A single glutamate on a helix gave this target site its character: in the starting model it drew a lysine, a tyrosine and a leucine from the binder, while greasy residues lay close by. The target was a nucleotidyltransferase from Pseudomonadota, possibly only one domain of the protein, and the binder was a nanobody. No binding was measured for this report; structures and outcomes alike were computed.

Target sequence: MERLTRRLALARQALETLLELTILKAPNRIERDAAIQRFEYTVEACWKAAQAVLDTRFGVVVASPKPVVRACAQNGLLTEADGHAAMAMIDDHNLTSHTYNENLAAAIHGRLATHAGLMERWLEALENSAKVE

Starting nanobody sequence: QVQLVESGGGSVQAGGSLRLSCAASGSISRLLVAGWYRQAPGKQRELVAAIDRDGGTLYADFVKGRFTISRDNAKNTVYLQMNSLKPEDTAVYYCKALELSPVGPGNLDPYWGQGTQVTVSS

Backbone model:
């Protein structure tokens, strides 16, 4: 319970930091890199919170991001469509170590608003599942 | 260095209005994003609204059109107009700003005000 509450709170905080930068229409490279960094840790916080919910509420133990996403879709914490979107989001997260490539950084940044909306829906479902106790 | 000072908080009856102000000191040209967070007792601090240097805005879902964020660059001030206030809006409201920094985590330095109390009675 305390670990689950802490994980959910960290994920919500991280998402809010990302959301602050998604409103920038024409970010410079420094601003873009900051948004990508916030995306990196927000994805990490979200799948770790999902892992804790699956373990605590569903008795499901999974240890890596894509299995967590699959289990969330199977247990109604993500829709089927959002499960596919989350898989694509994990791919972008894994690519963030290569954002010294300008074209890749721009492409990832262009998807951040979509990913943030997905994480908002995911985190809302996770929070609601935790509250039913 | 930027210092943020909130004002405009207080007590109002449900359905009433308040206008919060956040005056910034120091260099105003570096404020990339400014916004408002709130924290009720025993609850996690949550984003209320944000505004960027170009006037782009973001609102939390619970706002539901009741609040409006705005920015007056000449006065170096950010405002939150709060209408149709409800008892659940009772919280300490904090101003936050992000400044572009060439050093530090994420290349952005956050600044926080000390908070202003908003109390909405039924």
């Amino acid at each position: 319970m305390e670990r689950l509450t802490r994980r959910l709170a960290l994920a919500r905080q991280a998402l809010e930091t990302l959301l602050e930068l998604t409103i920038l229409k024409a970010p410079n490279r420094i601003e873009r890199d900051a948004a990508i960094q916030r995306f990196e840790y927000t994805v990490e916080a979200c799948w770790k919170a999902a892992q804790a919910v699956l373990d605590t509420r569903f008795g499901v133990v999974v240890a890596s991001p894509k299995p967590v996403v699959r289990a969330c879709a199977q247990n109604g914490l993500l829709t089927e469509a959002d499960g596919h979107a989350a898989m694509a989001m994990i791919d972008d997260h894994n690519l963030t170590s290569h954002t010294y490539n300008e074209n890749l950084a721009a492409a990832i940044h262009g998807r951040l608003a979509t990913h943030a909306g997905l994480m908002e829906r995911w985190l809302e479902a996770l929070e609601n599942s935790a509250k039913v106790e | 260095q930027v210092q943020l000072v909130e004002s405009g908080g207080g007590s109002v009856q449900a359905g009433g209005s308040l206008r919060l102000s956040c005056a910034a000191s120091g260099s105003i040209s570096r404020l990339l994003v400014a916004g408002w967070y709130r924290q009720a007792p025993g609850k996690q601090r949550e984003l209320v609204a944000a505004i960027d240097r170009d006037g782009g805005t973001l609102y939390a879902d619970f706002v539901k059109g009741r609040f409006t964020i705005s920015r007056d660059n000449a006065k170096n001030t950010v405002y939150l107009q709060m209408n149709s206030l409800k008892p659940e809006d009772t919280a300490v409201y904090y101003c936050k700003a992000l400044e572009l920094s060439p050093v530090g985590p994420g290349n952005l330095d956050p600044y926080w005000g000390q908070g202003t109390q908003v109390t909405v009675s039924s």

Residues were numbered sequentially along each chain, not by an antibody scheme. The glutamate was target Glu20. Binder Lys96 formed a salt bridge with it, Tyr37 hydrogen-bonded to it and Leu98 rested against it. Beyond Glu20, binder Leu58 covered target Leu19 and Ile23, Asp52 met Ile23 and Leu24, and Leu32 met Leu24 and Glu31. Arg53 formed a salt bridge with Glu31, Leu100 lay on Ile30 and Glu31, and Leu108 sat on Leu21. At the framework edge, the side chain of Gln44 hydrogen-bonded to the backbone of Ala9, and the backbone of Leu47 to Glu16. This design was the first reference; each candidate below was compared with the reference of its moment.

## Asp52→Pro

It seems that Asp52→Pro, when placed in the reference, was inconsequential for predicted binding, and the reference was kept. Asp52, in CDR2, had lain against target Ile23 and Leu24. The proline model was not certain enough for its contacts to be read. Since Ile23 and Leu24 are nonpolar, the aspartate's charge probably found little to pair with there, which may be why its loss cost nothing.

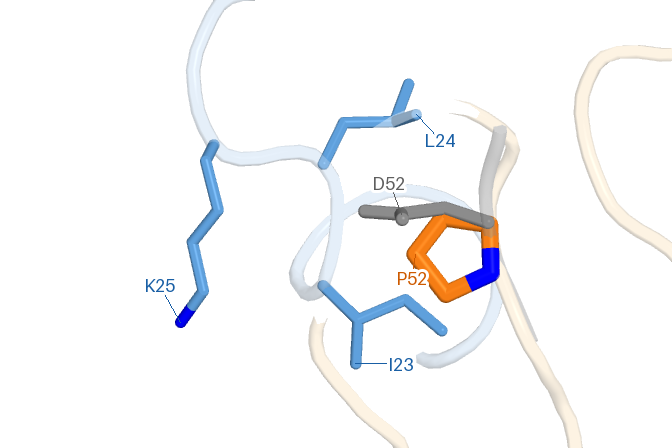
Close-up of Asp52→Pro, with the old side chain in gray, the new one in orange and target residues Ile23, Leu24 and Lys25 in blue. Only one of the repeated predictions is pictured each time, with dashes for its possible hydrogen bonds; the text follows the consensus of the predictions, so the two can differ.

## Ile51→Gln with Leu108→Tyr

The variant carrying Ile51→Gln and Leu108→Tyr had a lower predicted target affinity than the reference, which stayed in place. Ile51, in CDR2, had made only slight contact with target Ile23, whereas Leu108, in CDR3, had sat firmly on Leu21. Neither new side chain could be placed reliably. Both edits brought polar groups to nonpolar surroundings, a plausible reason for the decline, but the pair could not show which edit mattered more.

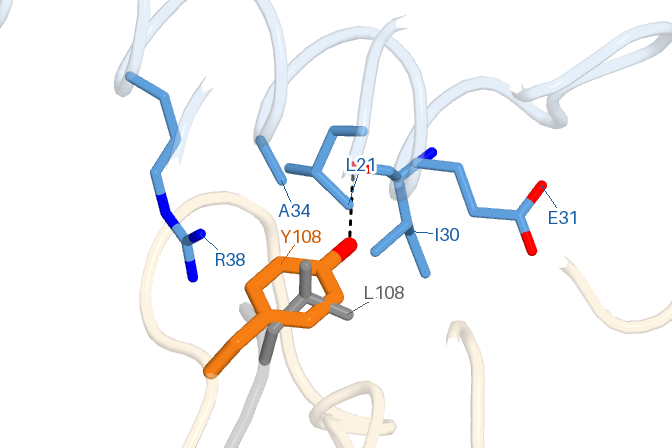
Close-up of Leu108→Tyr, with target residues Leu21, Ile30, Glu31, Ala34 and Arg38.

## Leu98→Arg

Predicted affinity for the Leu98→Arg variant went down, and the reference was unchanged. Leu98, in CDR3, had rested against target Glu20. An arginine might have been expected to welcome that negative charge, yet the model gave no dependable position for it. Lys96 already paired with Glu20, so a second positive charge may have added little, while the larger side chain gave up leucine's compact, nonpolar fit.

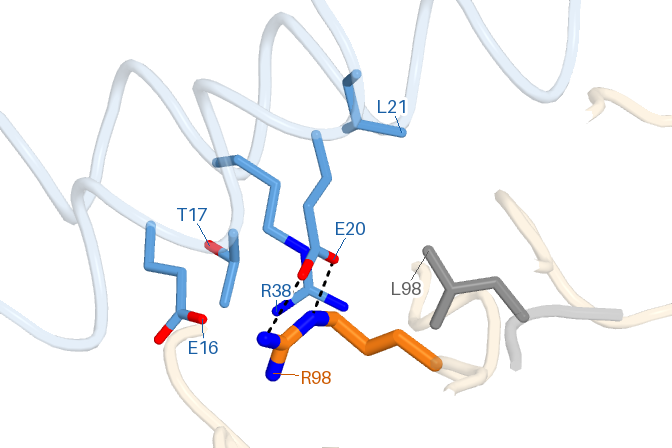
Close-up of Leu98→Arg, with target residues Glu16, Thr17, Glu20, Leu21 and Arg38.

## Arg53→Ala with Leu100→Tyr

It seems that Arg53→Ala and Leu100→Tyr, when placed together in the reference, were unfavorable to predicted binding; neither was carried forward. Arg53, in CDR2, had held a salt bridge with target Glu31, and Leu100, in CDR3, had covered Ile30 and Glu31. Alanine cannot form a salt bridge, so the loss of that charge pair probably contributed. The new contacts were too uncertain to read, and the tyrosine's share could not be separated.

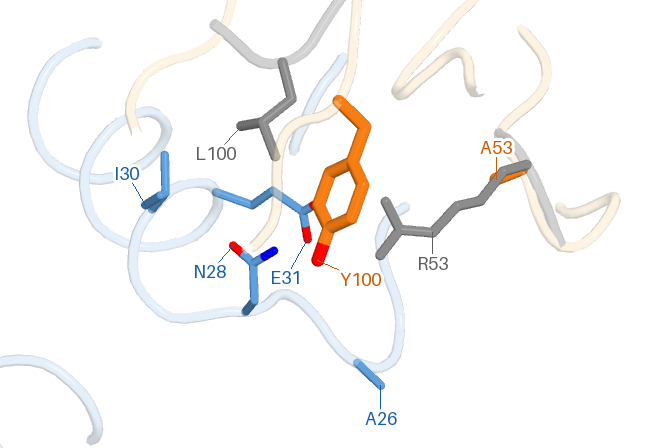
Close-up of Arg53→Ala and Leu100→Tyr laid onto the earlier design's pose, with target residues Ala26, Asn28, Ile30 and Glu31.

## Leu108→Asp

The Leu108→Asp variant had a lower modelled affinity for the target than the reference, which was retained. Here position 108 was tested alone. Its leucine had sat on target Leu21; the aspartate had no trustworthy placement. A small, negatively charged side chain is poorly suited to a nonpolar neighbor, and this probably explains the decline.

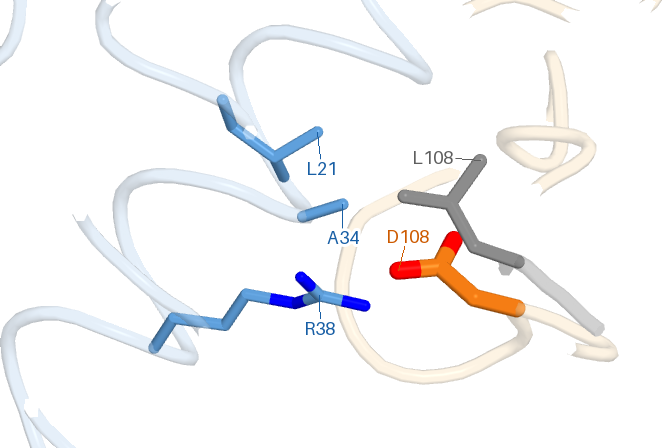
Close-up of Leu108→Asp laid onto the earlier design's pose, with target residues Leu21, Ala34 and Arg38.

## Ile51→Leu

Predicted affinity for the Ile51→Leu variant went down, so Ile51 remained in the reference. The two side chains are equally nonpolar and have the same number of atoms, differing only in where they branch. Ile51 had just grazed target Ile23, and no leucine contact could be read with confidence. The contacts therefore did not explain the result, although shape, rather than greasiness, may have been what mattered.

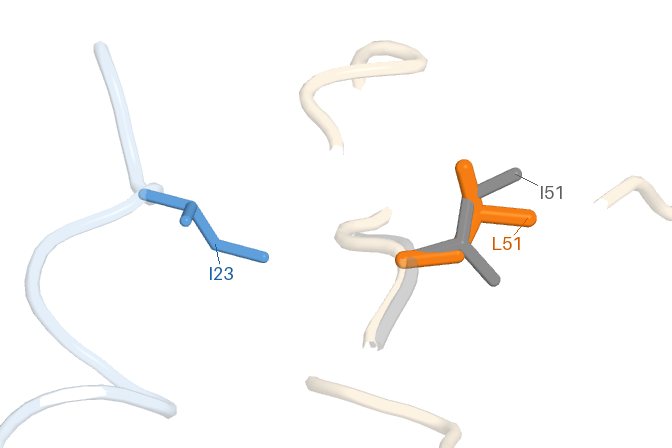
Close-up of Ile51→Leu laid onto the earlier design's pose, with target residue Ile23.

## Leu58→Thr

It seems that Leu58→Thr, when placed in the reference, was unfavorable to predicted binding, and the edit was dropped. Leu58, in CDR2, had covered target Leu19 and Ile23, two nonpolar side chains. Threonine is shorter and carries a hydroxyl, so it probably offered less greasy surface to both. Its own contacts could not be established.

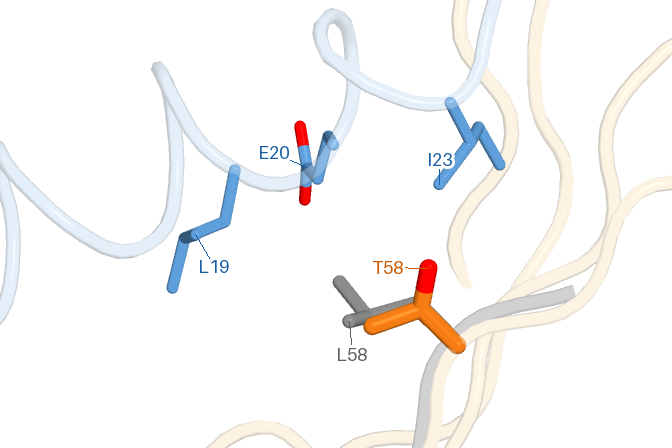
Close-up of Leu58→Thr laid onto the earlier design's pose, with target residues Leu19, Glu20 and Ile23.

## Leu98→Tyr

The Leu98→Tyr variant had a lower predicted target affinity than the reference, which did not change. Leu98 had lain against target Glu20, and the tyrosine could not be positioned with confidence. As with arginine at this position, the replacement was larger and more polar than leucine, which suggests that the space beside Glu20 favored a compact, nonpolar side chain.

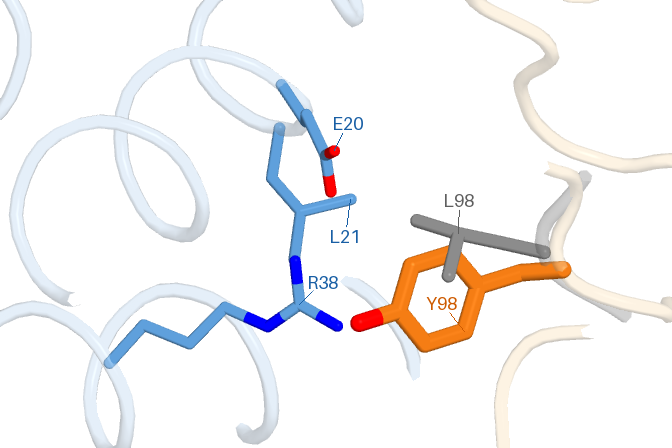
Close-up of Leu98→Tyr laid onto the earlier design's pose, with target residues Glu20, Leu21 and Arg38.

## Gly56→Asn

Predicted affinity for the Gly56→Asn variant went up, and this design became the new reference. Gly56, in CDR2, has no side chain and had only brushed target Ile23. Asn56 lay against target Lys25, and elsewhere binder Arg45 gained a salt bridge with target Glu16. A polar side chain suits a lysine neighbor, so the added contact probably helped.

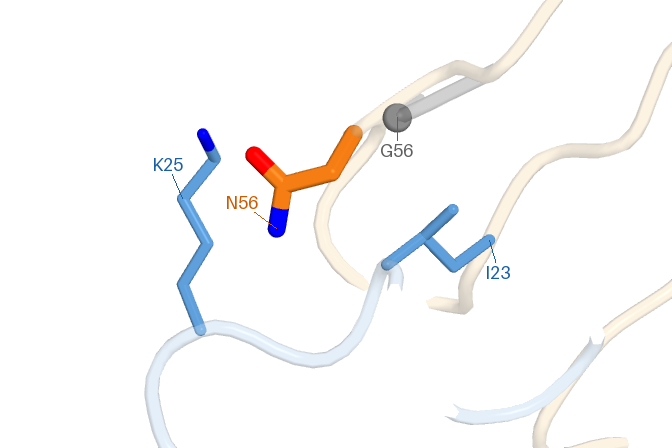
Close-up of Gly56→Asn, with target residues Ile23 and Lys25.

## Asp54→Glu

It seems that Asp54→Glu, when placed in the reference, was inconsequential for predicted binding; the reference kept Asp54. This CDR2 residue had no steady contact with the target before or after the edit, and the charge stayed negative, so little change would be expected. The Arg45 salt bridge with target Glu16 disappeared from the model without an evident penalty, a hint that it counted for little.

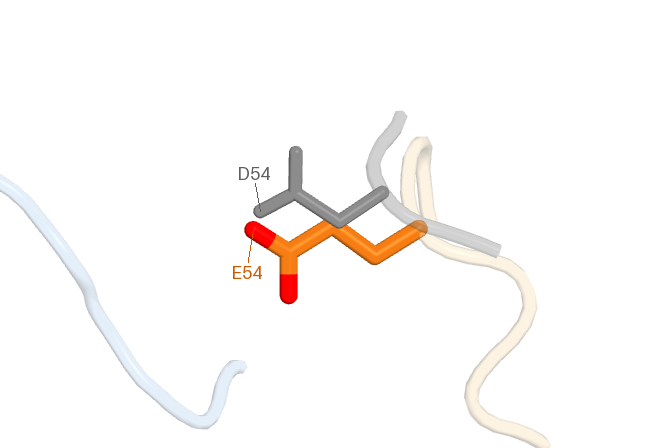
Close-up of Asp54→Glu, with no target residue near enough to be drawn.

## Leu100→Lys with Leu108→His

The variant carrying Leu100→Lys and Leu108→His had a much lower modelled affinity for the target than the reference, which stood. Leu100 had rested on target Glu31, and Leu108 on Leu21 and Ala34. Both replacements lacked a reliable placement. Two nonpolar side chains were exchanged for polar ones at once, which probably weakened the greasy part of the interface, despite the acidic Glu31 near the new lysine. The edits' separate effects remained unknown.

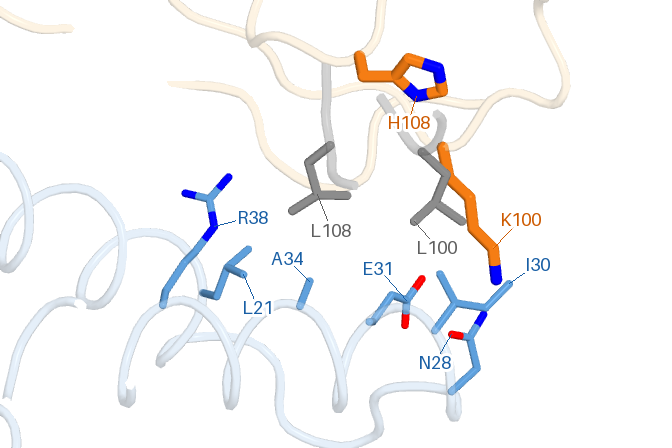
Close-up of Leu100→Lys and Leu108→His laid onto the earlier design's pose, with target residues Leu21, Asn28, Ile30, Glu31, Ala34 and Arg38.

## Leu32→Met

Predicted affinity for the Leu32→Met variant went down, and Leu32 was kept. In CDR1, Leu32 had touched target Leu24 and Glu31; Met32 kept only the contact with Glu31. The Arg45 salt bridge with target Glu16 also vanished, but it had done so before without harm. Methionine is nonpolar too, but longer and more flexible, and may have fitted less well.

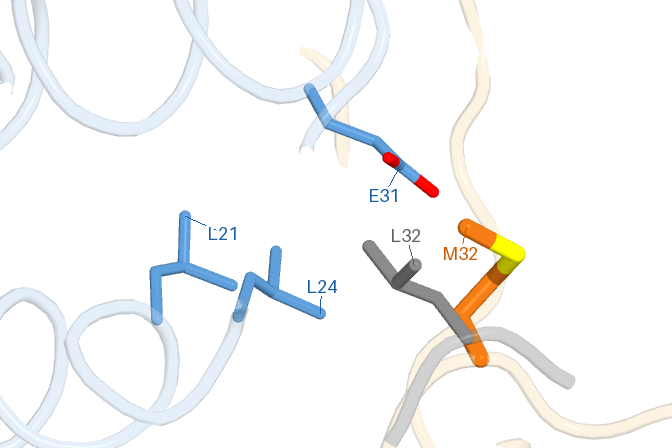
Close-up of Leu32→Met, with target residues Leu21, Leu24 and Glu31.

## Asp52→His

It seems that Asp52→His, when placed in the reference, was unfavorable to predicted binding, so Asp52 remained. The aspartate had lain against target Ile23 and Leu24, while the histidine's contacts were unclear. Proline had been tolerated here in the starting design, so losing the negative charge was probably not the main problem; histidine's bulkier ring may have been harder to accommodate.

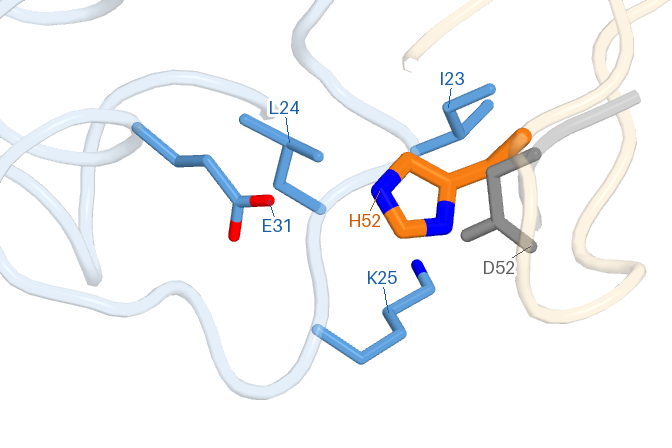
Close-up of Asp52→His, with target residues Ile23, Leu24, Lys25 and Glu31.

## Val33→Thr with Ala34→Leu

The variant carrying Val33→Thr and Ala34→Leu had a higher predicted target affinity than the reference and replaced it. In CDR1, Val33 had made only slight contacts; Thr33 hydrogen-bonded to target Glu20 and lay against Ile23. Threonine's hydroxyl suits a glutamate, a likely part of the gain. Position 34 had no steady target contact before or after, so any contribution from it was indirect and unproven. Leu98 shifted from Glu20 to Thr17 and Leu21, Leu100 gained Ile30, and Leu32 lost Leu24.

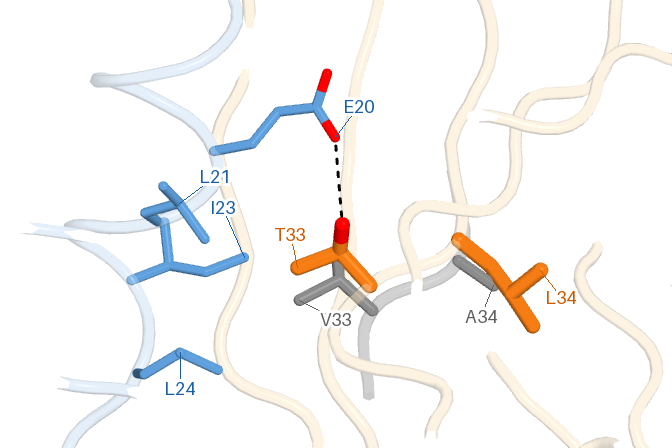
Close-up of Val33→Thr and Ala34→Leu, with target residues Glu20, Leu21, Ile23 and Leu24.

## Pro105→Arg

Predicted affinity for the Pro105→Arg variant went up by a large margin, and it became the reference. Pro105, in CDR3, had no steady contact with the target. Arg105 reached the neighborhood of target Asp33 and Gln37 but made only light contact. Attraction between arginine's positive charge and Asp33 may have helped, though such slight contacts did not fully account for so large a change.

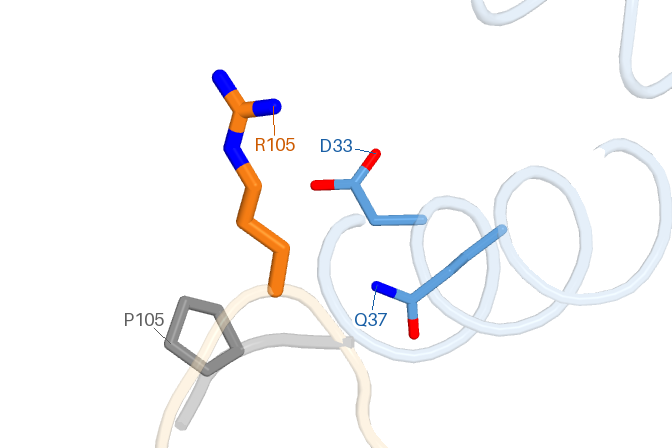
Close-up of Pro105→Arg, with target residues Asp33 and Gln37.

## Asp54→Glu, tested again

It seems that Asp54→Glu, when placed in the improved reference, was again inconsequential for predicted binding, and Asp54 was retained. Neither side chain had a steady target contact. The same charge, extended slightly in a place that did not meet the target, probably had little to act on.

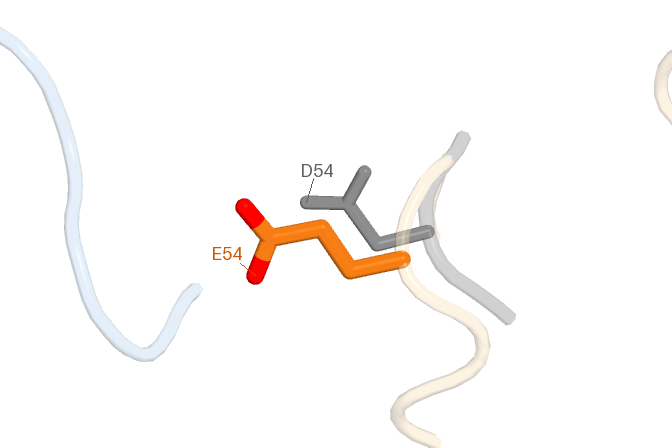
Close-up of Asp54→Glu in the later design, with no target residue near enough to be drawn.

## Ala50→Pro

The Ala50→Pro variant had a higher modelled affinity for the target than the reference and was carried forward. Ala50, in CDR2, had lain against target Glu20. Pro50 kept that contact and added Ile23, while Thr33 no longer lay against Glu20. Proline's larger nonpolar surface probably suited Ile23.

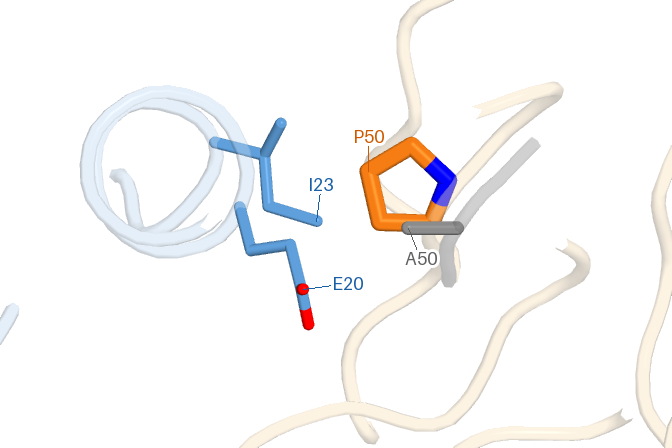
Close-up of Ala50→Pro, with target residues Glu20 and Ile23.

## Final design

The last reference was the overall best, with a predicted affinity far above that of the starting design and a confidently modelled interface. It carried Val33→Thr, Ala34→Leu, Ala50→Pro, Gly56→Asn and Pro105→Arg.

Final nanobody sequence: QVQLVESGGGSVQAGGSLRLSCAASGSISRLLTLGWYRQAPGKQRELVAPIDRDGNTLYADFVKGRFTISRDNAKNTVYLQMNSLKPEDTAVYYCKALELSPVGRGNLDPYWGQGTQVTVSS

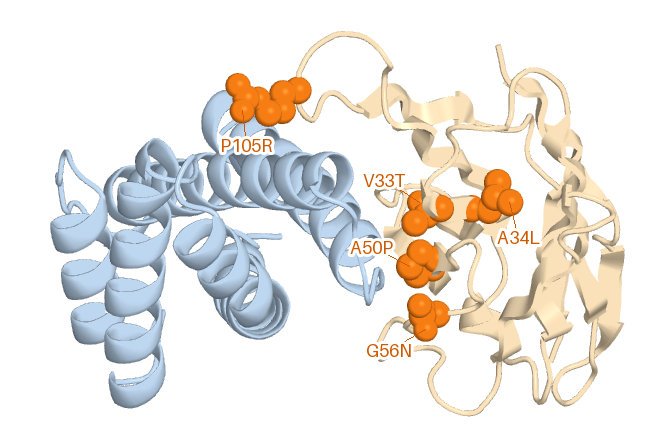
The whole final complex, with the target in pale blue, the binder in pale orange and the side chains that differ from the start as orange spheres.

## What this target wants from a binder

The predictions favored a binder that answers Glu20 with polar or positive groups and covers the nonpolar residues around it. In the final model, Lys96 formed a salt bridge with Glu20, and Tyr37 and Thr33 hydrogen-bonded to it. The lysine and tyrosine were never varied, so their importance was inferred from contacts alone.

Leucine was favored at positions 58, 98 and 108, where every replacement tried was predicted to weaken binding, although two of the three at 108 came with other edits. Leucine at 32 was preferred to methionine, and isoleucine at 51 to leucine. Leucine at 100 and arginine at 53, opposite Glu31, also looked worth keeping, but were tested only in combinations.

Asparagine at 56, beside Lys25, and proline at 50, against Glu20 and Ile23, were each favored alone. Arginine at 105, near Asp33 and Gln37, brought the largest predicted gain. Threonine at 33 was supported by its new contacts, but its benefit was never separated from that of leucine at 34.

The predictions advised against polar or charged replacements on the greasy patch formed by Leu19, Leu21 and Ile23, and against bulky ones at 98. Position 52 accepted proline but not histidine, in different backgrounds, and position 54 was indifferent to a longer acid.